# Antibody design against a bacterial SCP domain-containing protein

The target is an SCP domain-containing protein from bacteria.

Target sequence: MLDLTNAARAQGRTCGATAYAAAPALTLNTQLGQAAQGHAADMAAQNYFSHTSKDGRTAGQRIAAAGYAYRTWGENIIAGQPTAQAAVDGWLKSEGHCKNIMNPNFRELGVGYAYKSGTEFGHYWVQNLGTR

Starting antibody Fv, with each chain numbered sequentially: VH: EVQLQESGPSLVKPSQTLSLTCSVTGDPIGDIWVSWIRKFPGNKLEYMGYILFNGIFHYHPSLKSRISITRDTSKNQYYLQLNSVTTEDTATYYCASENTMVWGAGTTVTVSS VL: DIVLTQSPATLSVTPGDSVSLSCRASQSVDDNLHWYQQKSHESPRLLIKYASKLASGIPSRFSGSGSGTDFTLSINSVETEDFGMYFCQQTLRSTRTFGGGTKLEIK

The two are predicted to dock like this:
């Protein structure tokens, strides 16, 4: 996920009608990763797909609860994609998700993935982006 | 805030295709997943199906041979097609966001000669 | 398909009464049960999500309880704007289903 996200950021690209220059490479952050993994696991375990968790928290609240003192944050989620490549490709084809990936203000990345057989989508991916 | 609005014809002749559009605003990410639901005369609700932004979809088994749910992510629009309609397809049609559980205002479609 | 059976079909009450509406599922839906209100000529309005979570902007006189197969929507001290139709919906299965509704009407 990190390498695929940074490969996308390394080249200029257009998200919908908006041109983005190449953005700096992201670095992994353990606290963003904890928030992202916790949400992916929860969506799979409780069989739902939403930015708002069943306990009512937003992504920002989950990120803060993990101890990440964000200045800004972003979240991309996708379900049903069986590989990290398919997940990143799916986000890049969506204007809003592409804009999150290409935002030059984000410096750090957290990644979450869960699979559960019998859930509606099976595969659940979370990408948390942040700046301190 | 997510808002949904249905549009399309109010009258469709039997054997024709019913085509409706759901226009979505207030979703700058574009990651809601949209469902179509209809309410028959007599207040019975029937879930017709859904589609995600990545193209994953589900159709009600009883409609599977006649229904198509599609999207245009560049327009934030979602589409319902129902082929070979009969008078039994007369209903109020809603689009809804599955992940926010917000419904559009609904559009009444009458199938009549 | 998961069948949702709502009872009673009609409930006649006076404003100020407290009431309970039942929804029973033909098989367990865990907590994937939601309650909607629909007034005449309006779209459905979410009241309760995931069996017991009050939706944003909904008065605290509404509450939900239950899990598995038996669910209850409670209205503590019914107000005049509460009259209308109430539906339960399950979202455990991809083919979502709705209950037949309960009409709450003035006595």
């Amino acid at each position: 996920m990190l390498d695929l996200t940074n490969a996308a950021r390394a080249q200029g690209r257009t998200c919908g009608a908006t041109a983005y220059a190449a953005a700096p490479a992201l670095t992994l952050n353990t606290q963003l990763g904890q928030a992202a993994q916790g949400h992916a696991a929860d969506m799979a375990a409780q069989n739902y797909f939403s930015h708002t968790s069943k306990d009512g928290r937003t992504a920002g609240q989950r990120i803060a609860a993990a101890g990440y003192a964000y200045r800004t944050w972003g979240e991309n989620i996708i379900a049903g994609q069986p590989t990290a490549q398919a997940a990143v490709d799916g986000w890049l084809k969506s204007e809003g998700h592409c804009k999150n990936i290409m935002n030059p203000n984000f410096r750090e990345l957290g990644v979450g993935y869960a699979y559960k057989s019998g859930t509606e989508f099976g595969h659940y991916w979370v990408q948390n982006l942040g700046t301190r | 805030e997510v808002q949904l609005q249905e549009s399309g014809p109010s009258l469709v002749k039997p054997s024709q295709t019913l085509s409706l559009t759901c226009s979505v605003t207030g979703d700058p990410i574009g990651d809601i997943w949209v469902s179509w639901i209809r309410k028959f005369p007599g207040n019975k609700l029937e879930y017709m199906g859904y589609i995600l932004f990545n193209g994953i979809f589900h159709y009600h088994p009883s409609l599977k041979s006649r229904i198509s749910i599609t999207r245009d992510t560049s327009k934030n629009q979602y589409y319902l097609q129902l082929n070979s309609v009969t008078t039994e397809d007369t209903a109020t049609y809603y689009c809804a966001s599955e992940n926010t559980m917000v419904w559009g205002a609904g559009t009444t479609v009458t199938v009549s000669s | 398909d998961i069948v949702l059976t709502q009872s009673p079909a009609t409930l006649s009450v006076t404003p100020g009464d407290s009431v309970s509406l039942s929804c029973r599922a033909s098989q367990s839906v865990d907590d994937n049960l939601h309650w909607y209100q629909q007034k005449s000529h309006e779209s459905p309005r979410l009241l309760i999500k995931y069996a017991s979570k009050l939706a944003s902007g909904i008065p605290s006189r509404f509450s939900g309880s239950g899990s598995g197969t038996d669910f209850t929507l409670s209205i503590n001290s019914v107000e005049t704007e509460d009259f209308g139709m109430y539906f339960c919906q399950q979202t455990l299965r991809s083919t979502r289903t709705f209950g037949g509704g309960t009409k709450l009407e003035i006595k």

All structures and effects on binding are computer predictions, not measurements.

## Trial 1

With heavy I29T and N54S, the antibody is predicted to bind worse than the starting design. In CDR-H1, Thr29 trades packing on the target's His97 for backbone hydrogen bonding to it and packing on Gly96. In CDR-H2, Asn54 packs on target Ile78 and hydrogen-bonds to Gln81 and the Ala79 backbone, whereas serine, probably too short, only grazes Ile78 and Gln81.

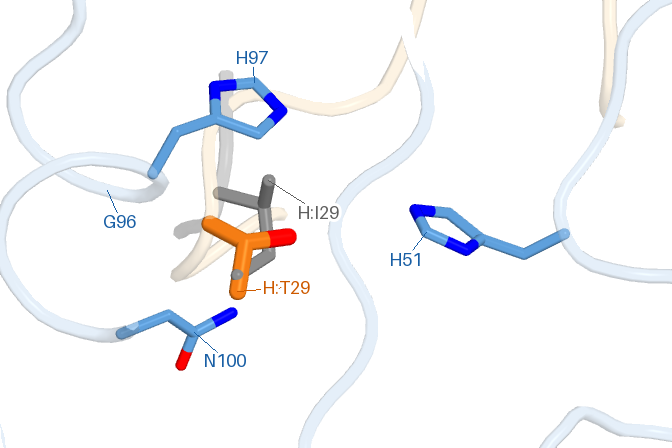
Heavy I29T near target His51, Gly96 and His97, with the old side chain gray, the new one orange and the target's residues blue. Throughout, dashed lines are the polar contacts of just the one model drawn; the description keeps to bonds found in a majority of the models.

## Trial 2

Heavy W33R with light N32Q is expected to hurt. Heavy Trp33 packs on the target's Glu120 and Phe121; arginine keeps the Phe121 contact and forms a salt bridge with Glu120. That may add little, since light Arg96 already pairs with this glutamate. Light Gln32 gives up asparagine's hydrogen bond to target Lys54 for one to the Gln46 backbone.

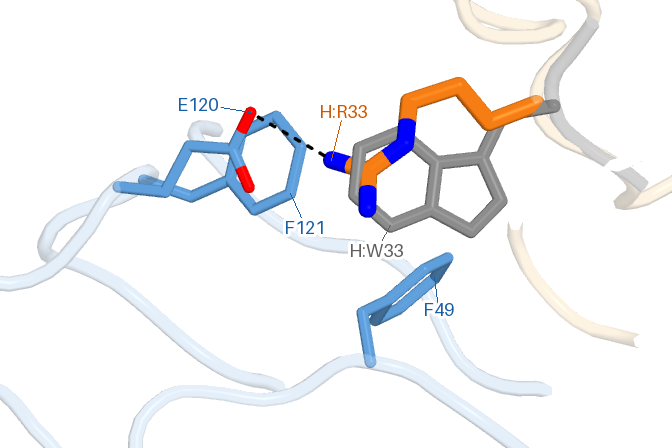
Heavy W33R with target Phe49, Glu120 and Phe121.

## Trial 3

Heavy D31E and N54P make the modelled interface deteriorate sharply. Glu31 still packs on the target's His51 but loses aspartate's hydrogen bond to it and the contact with His97. Pro54, which has no hydrogen-bond donor, makes no stable contact. Heavy Ile29, Trp33 and Phe53 also lose packing, suggesting a wider shift in the loops.

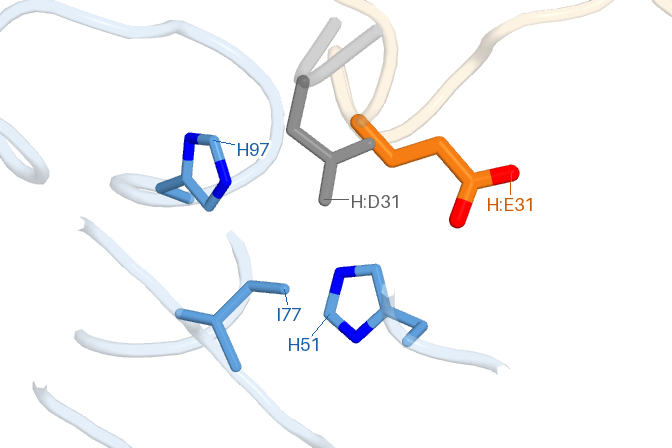
Heavy D31E beside target His51, Ile77 and His97.

## Trial 4

Combining heavy W33I with light K53Y gives a design that is predicted to bind better. Ile33 leaves the target's Glu120 and packs on Phe49 and Phe121, a natural setting for a hydrophobic side chain. In CDR-L2, Lys53 only brushes target Lys54, a like charge, while tyrosine packs on Asp55. Either change could account for the gain, and both are carried forward.

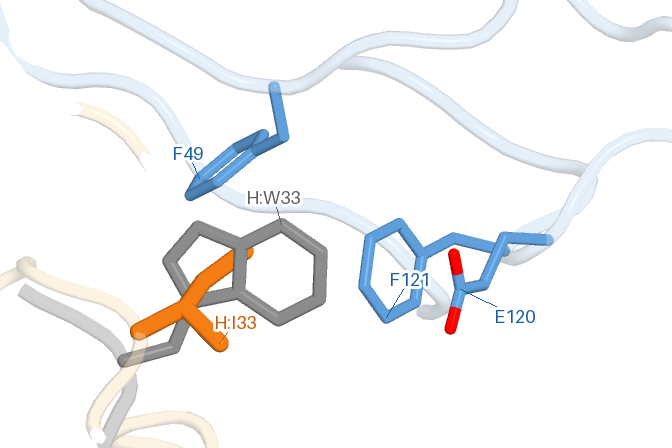
Heavy W33I with target Phe49, Glu120 and Phe121.

## Trial 5

Next come heavy D31E and I33S, which are expected to hurt badly relative to the best design so far. Asp31 hydrogen-bonds to the target's His51 and His97, and Ile33 packs on Phe49 and Phe121; neither replacement holds a lasting contact. Heavy Leu52 also comes off target Phe49, and heavy Asn99 off Ser50. Serine is probably too small and polar for the two rings.

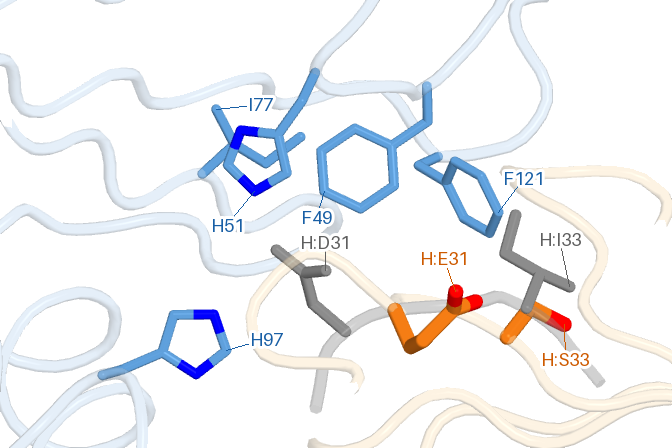
Heavy D31E and I33S near target Phe49, His51, His97 and Phe121.

## Trial 6

A variant carrying light Y50Q and L92W is predicted to bind much worse. Gln50 still packs on the target's Lys54, but nearby light Tyr53 loses Asp55. In CDR-L3, the backbone of Leu92 hydrogen-bonds to target Asn47, which Trp92 hardly reaches. The bulky indole may displace the loop.

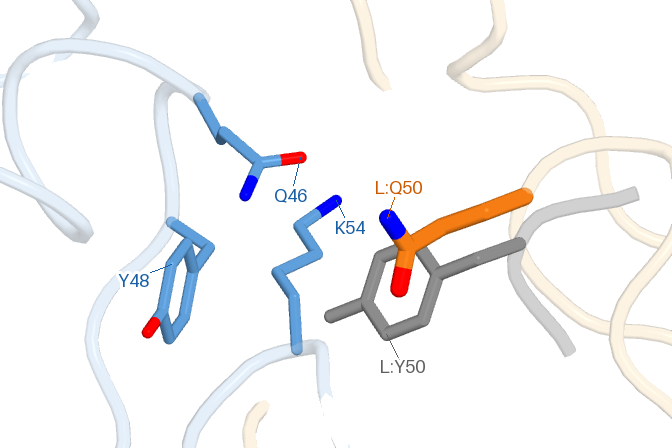
Light Y50Q with target Gln46, Tyr48 and Lys54.

## Trial 7

The modelled interface improves with heavy G30D and light L92Q. Light Gln92 keeps the backbone hydrogen bond to the target's Asn47 and adds one through its amide, which leucine cannot do. Light Asn32 also gains bonds to the backbone of target Gln46 and Asn47. Heavy position 30 stays peripheral, skimming target Ser94 and His97 as glycine and His51 as aspartate. The contacts point toward Gln92, though it is not tested alone. Both substitutions join the best design so far.

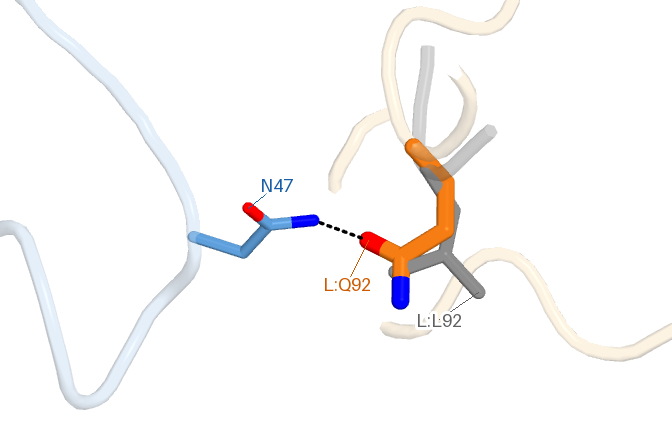
Light L92Q beside target Asn47.

## Trial 8

Heavy F53L paired with light Y50E is expected to hurt severely. In the best design so far, heavy Phe53 rests against the target's Ile78, Trp91, Ser94 and His97, and light Tyr50 against Tyr48 and Lys54. With both rings gone, the antibody has no reliable placement, so the new contacts cannot be read.

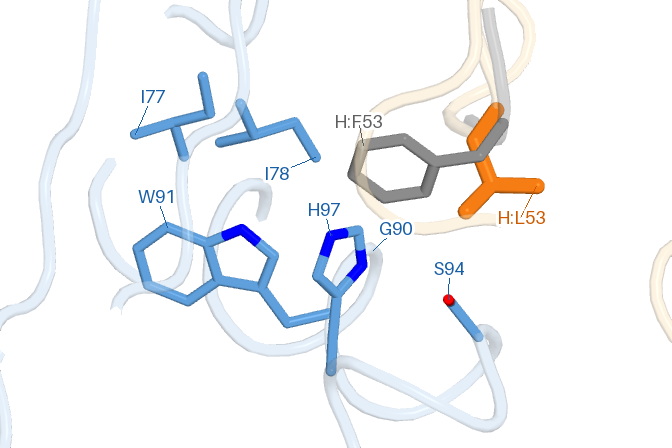
Heavy F53L near target Ile78, Trp91, Ser94 and His97.

## Trial 9

With light Y50R and Y53R, the design is predicted to bind far worse. The two tyrosines together cover the target's Tyr48, Lys54 and Asp55. The variant's pose is too uncertain to interpret, but losing aromatic packing and placing positive charges near Lys54 are plausible causes.

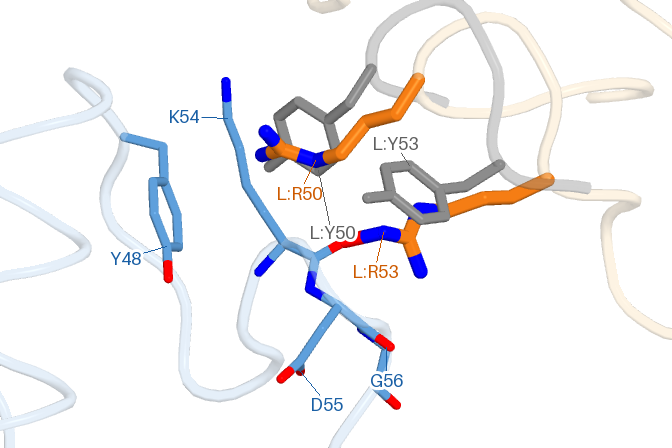
Light Y50R and Y53R near target Tyr48, Lys54 and Asp55.

## Trial 10

When heavy F53L is combined with light Q92Y, the modelled interface deteriorates greatly. Of phenylalanine's target partners, Leu53 keeps only Ser94, suggesting that hydrophobicity alone does not replace the ring. Light Tyr92 retains only the backbone bond to target Asn47. CDR-H1 also rearranges: Asp30 and Asp31 gain contacts, but Ile29 leaves the target's His97 and Ile32 leaves Phe49 and Ile77.

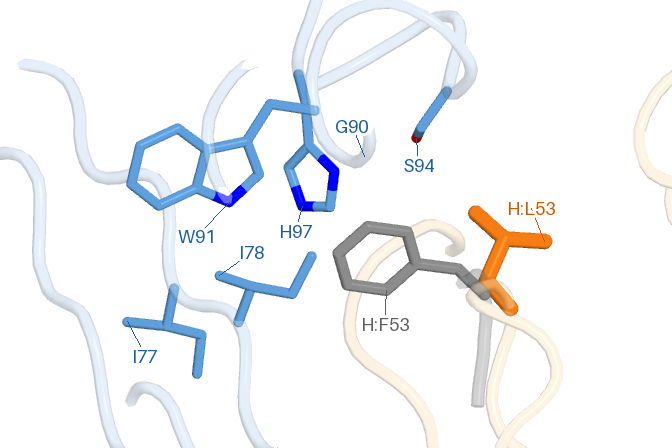
Heavy F53L with target Ile77, Ile78, Trp91, Ser94 and His97.

## Trial 11

Light Y53D and Q92T together are expected to hurt a great deal. Tyr53 packs on the target's Lys54 and Asp55, while aspartate scarcely meets Lys54 despite its opposite charge. Thr92 holds target Asn47 through its backbone alone. Heavy Ile29 and Ile32 lose the same packing as in trial 10, a distant effect that the local contacts do not explain.

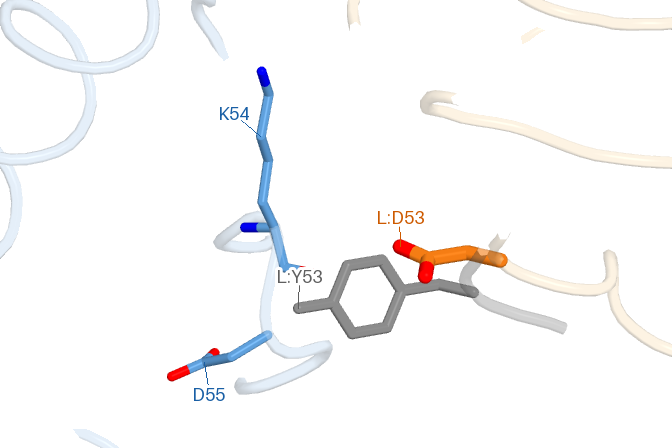
Light Y53D beside target Lys54 and Asp55.

## Trial 12

Substituting heavy I29Q and light Y53W yields an antibody predicted to bind worse. Ile29 packs on the target's His51 and His97, but Gln29 makes only glancing contact with His51. Light Trp53 loses target Asp55 and just brushes Lys54, so a larger ring does not seem to stand in for tyrosine. Heavy Asn99 also loses its backbone hydrogen bond to target Ser50.

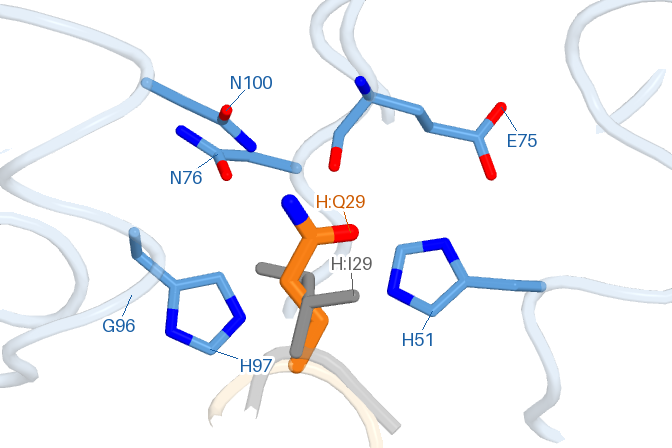
Heavy I29Q near target His51, Gly96 and His97.

## Trial 13

The modelled interface deteriorates with heavy L52M and N54I. Met52 packs on the target's Phe49 and Phe121, as leucine does. Ile54 keeps the contact with target Ile78 but cannot hydrogen-bond to the Ala79 backbone, a bond also missing with serine and proline. Heavy Asp30 gains contacts at target Gly96 and His97, while heavy Ile29 and Ile32 again lose packing.

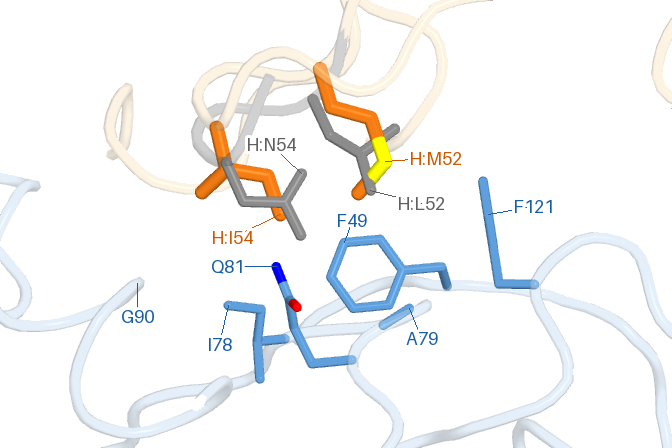
Heavy L52M and N54I with target Phe49, Ile78, Ala79 and Phe121.

## Trial 14

Heavy I29E plus light Y53R is predicted to bind much worse. Light Arg53 keeps tyrosine's packing on the target's Lys54 and Asp55 and adds a hydrogen bond to the Lys54 backbone. Heavy Glu29 stays on target His51 but loses His97. Heavy Ile32 also comes off target Phe49 and Ile77, and heavy Phe53 off Trp91, so the damage may lie mainly on the heavy side.

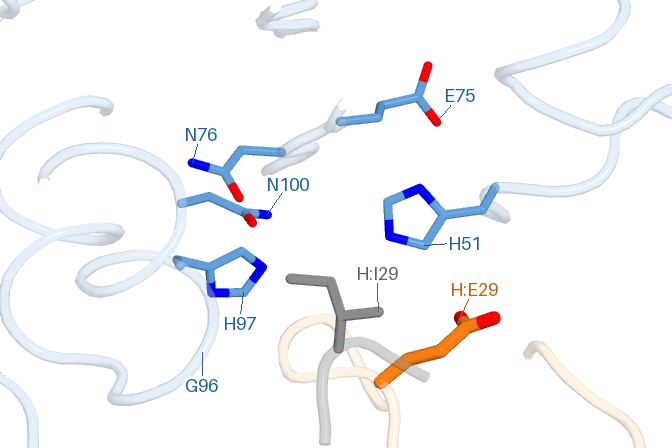
Heavy I29E near target His51, Gly96 and His97.

## Trial 15

Introducing heavy D30E and light D31P is expected to hurt substantially. Unlike the peripheral Asp30, heavy Glu30 hydrogen-bonds to the target's Ser94 and the backbone of Glu95 and Gly96, but it brings its charge close to that of Glu95. Light Pro31 packs on target Lys54 without aspartate's salt bridge. Heavy Ile29 and Ile32 lose packing too. These costs apparently outweigh the new hydrogen bonds.

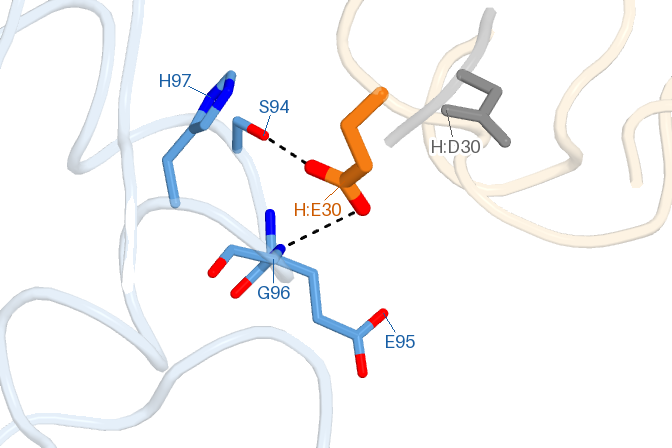
Heavy D30E near target Ser94, Glu95 and Gly96, with the old binder laid onto the new pose.

## Trial 16

Under heavy F53N and light Y50Q, the modelled interface deteriorates markedly. Amides replace the rings that lie against the target's Ile78, Trp91, Ser94 and His97 on the heavy side and Tyr48 and Lys54 on the light side. As in trial 8, no dependable pose emerges, and the effects of the two substitutions cannot be separated.

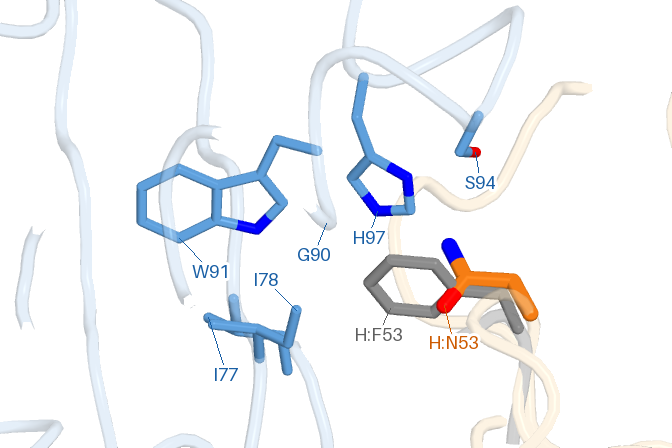
Heavy F53N near target Ile78, Trp91 and His97, with the variant laid onto the earlier design's pose.

## The final design

The best design overall comes from trial 7 and carries heavy G30D and W33I with light K53Y and L92Q. It is predicted to bind far better than the starting antibody, and its interface is modelled with confidence.

Final sequence: VH: EVQLQESGPSLVKPSQTLSLTCSVTGDPIDDIIVSWIRKFPGNKLEYMGYILFNGIFHYHPSLKSRISITRDTSKNQYYLQLNSVTTEDTATYYCASENTMVWGAGTTVTVSS VL: DIVLTQSPATLSVTPGDSVSLSCRASQSVDDNLHWYQQKSHESPRLLIKYASYLASGIPSRFSGSGSGTDFTLSINSVETEDFGMYFCQQTQRSTRTFGGGTKLEIK

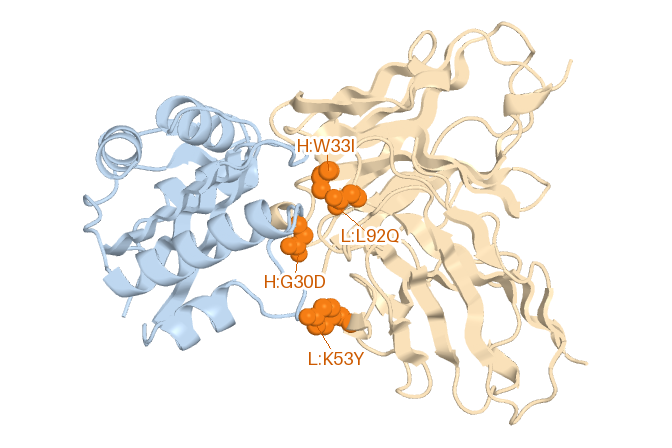
The whole final complex, with the target pale blue, the binder pale orange and the side chains that differ from the start as orange spheres.

## What this target wants

On the heavy chain, the predictions favor hydrophobic packing: Phe53 against the target's Ile78, Trp91, Ser94 and His97, Ile29 on His51 and His97, Ile32 on Phe49 and Ile77, and Leu52 and Ile56 on Phe121. Isoleucine is the preferred residue tried at heavy 33, though it is not among the final model's main contacts. Heavy Asn54 and Asn99 add hydrogen bonds to the target's Ala79 backbone and to Ser50 and His51, respectively.

On the light chain, they favor tyrosines at 50 and 53 along the target's Tyr48, Lys54 and Asp55, an acidic Asp31 for Lys54, and the amides of Asn32 and Gln92 around Asn47. Heavy Tyr50, light Ser94 and light Arg96 hold target Glu120 through hydrogen bonds and a salt bridge.

The predictions disfavor replacing heavy Phe53 or either of those light tyrosines, putting polar residues at heavy 29 or 33, lengthening heavy Asp30 or Asp31 to glutamate, losing the amide at heavy 54, and placing rings at light 92. Every substitution is tested in a pair, so these preferences for single positions remain inferences.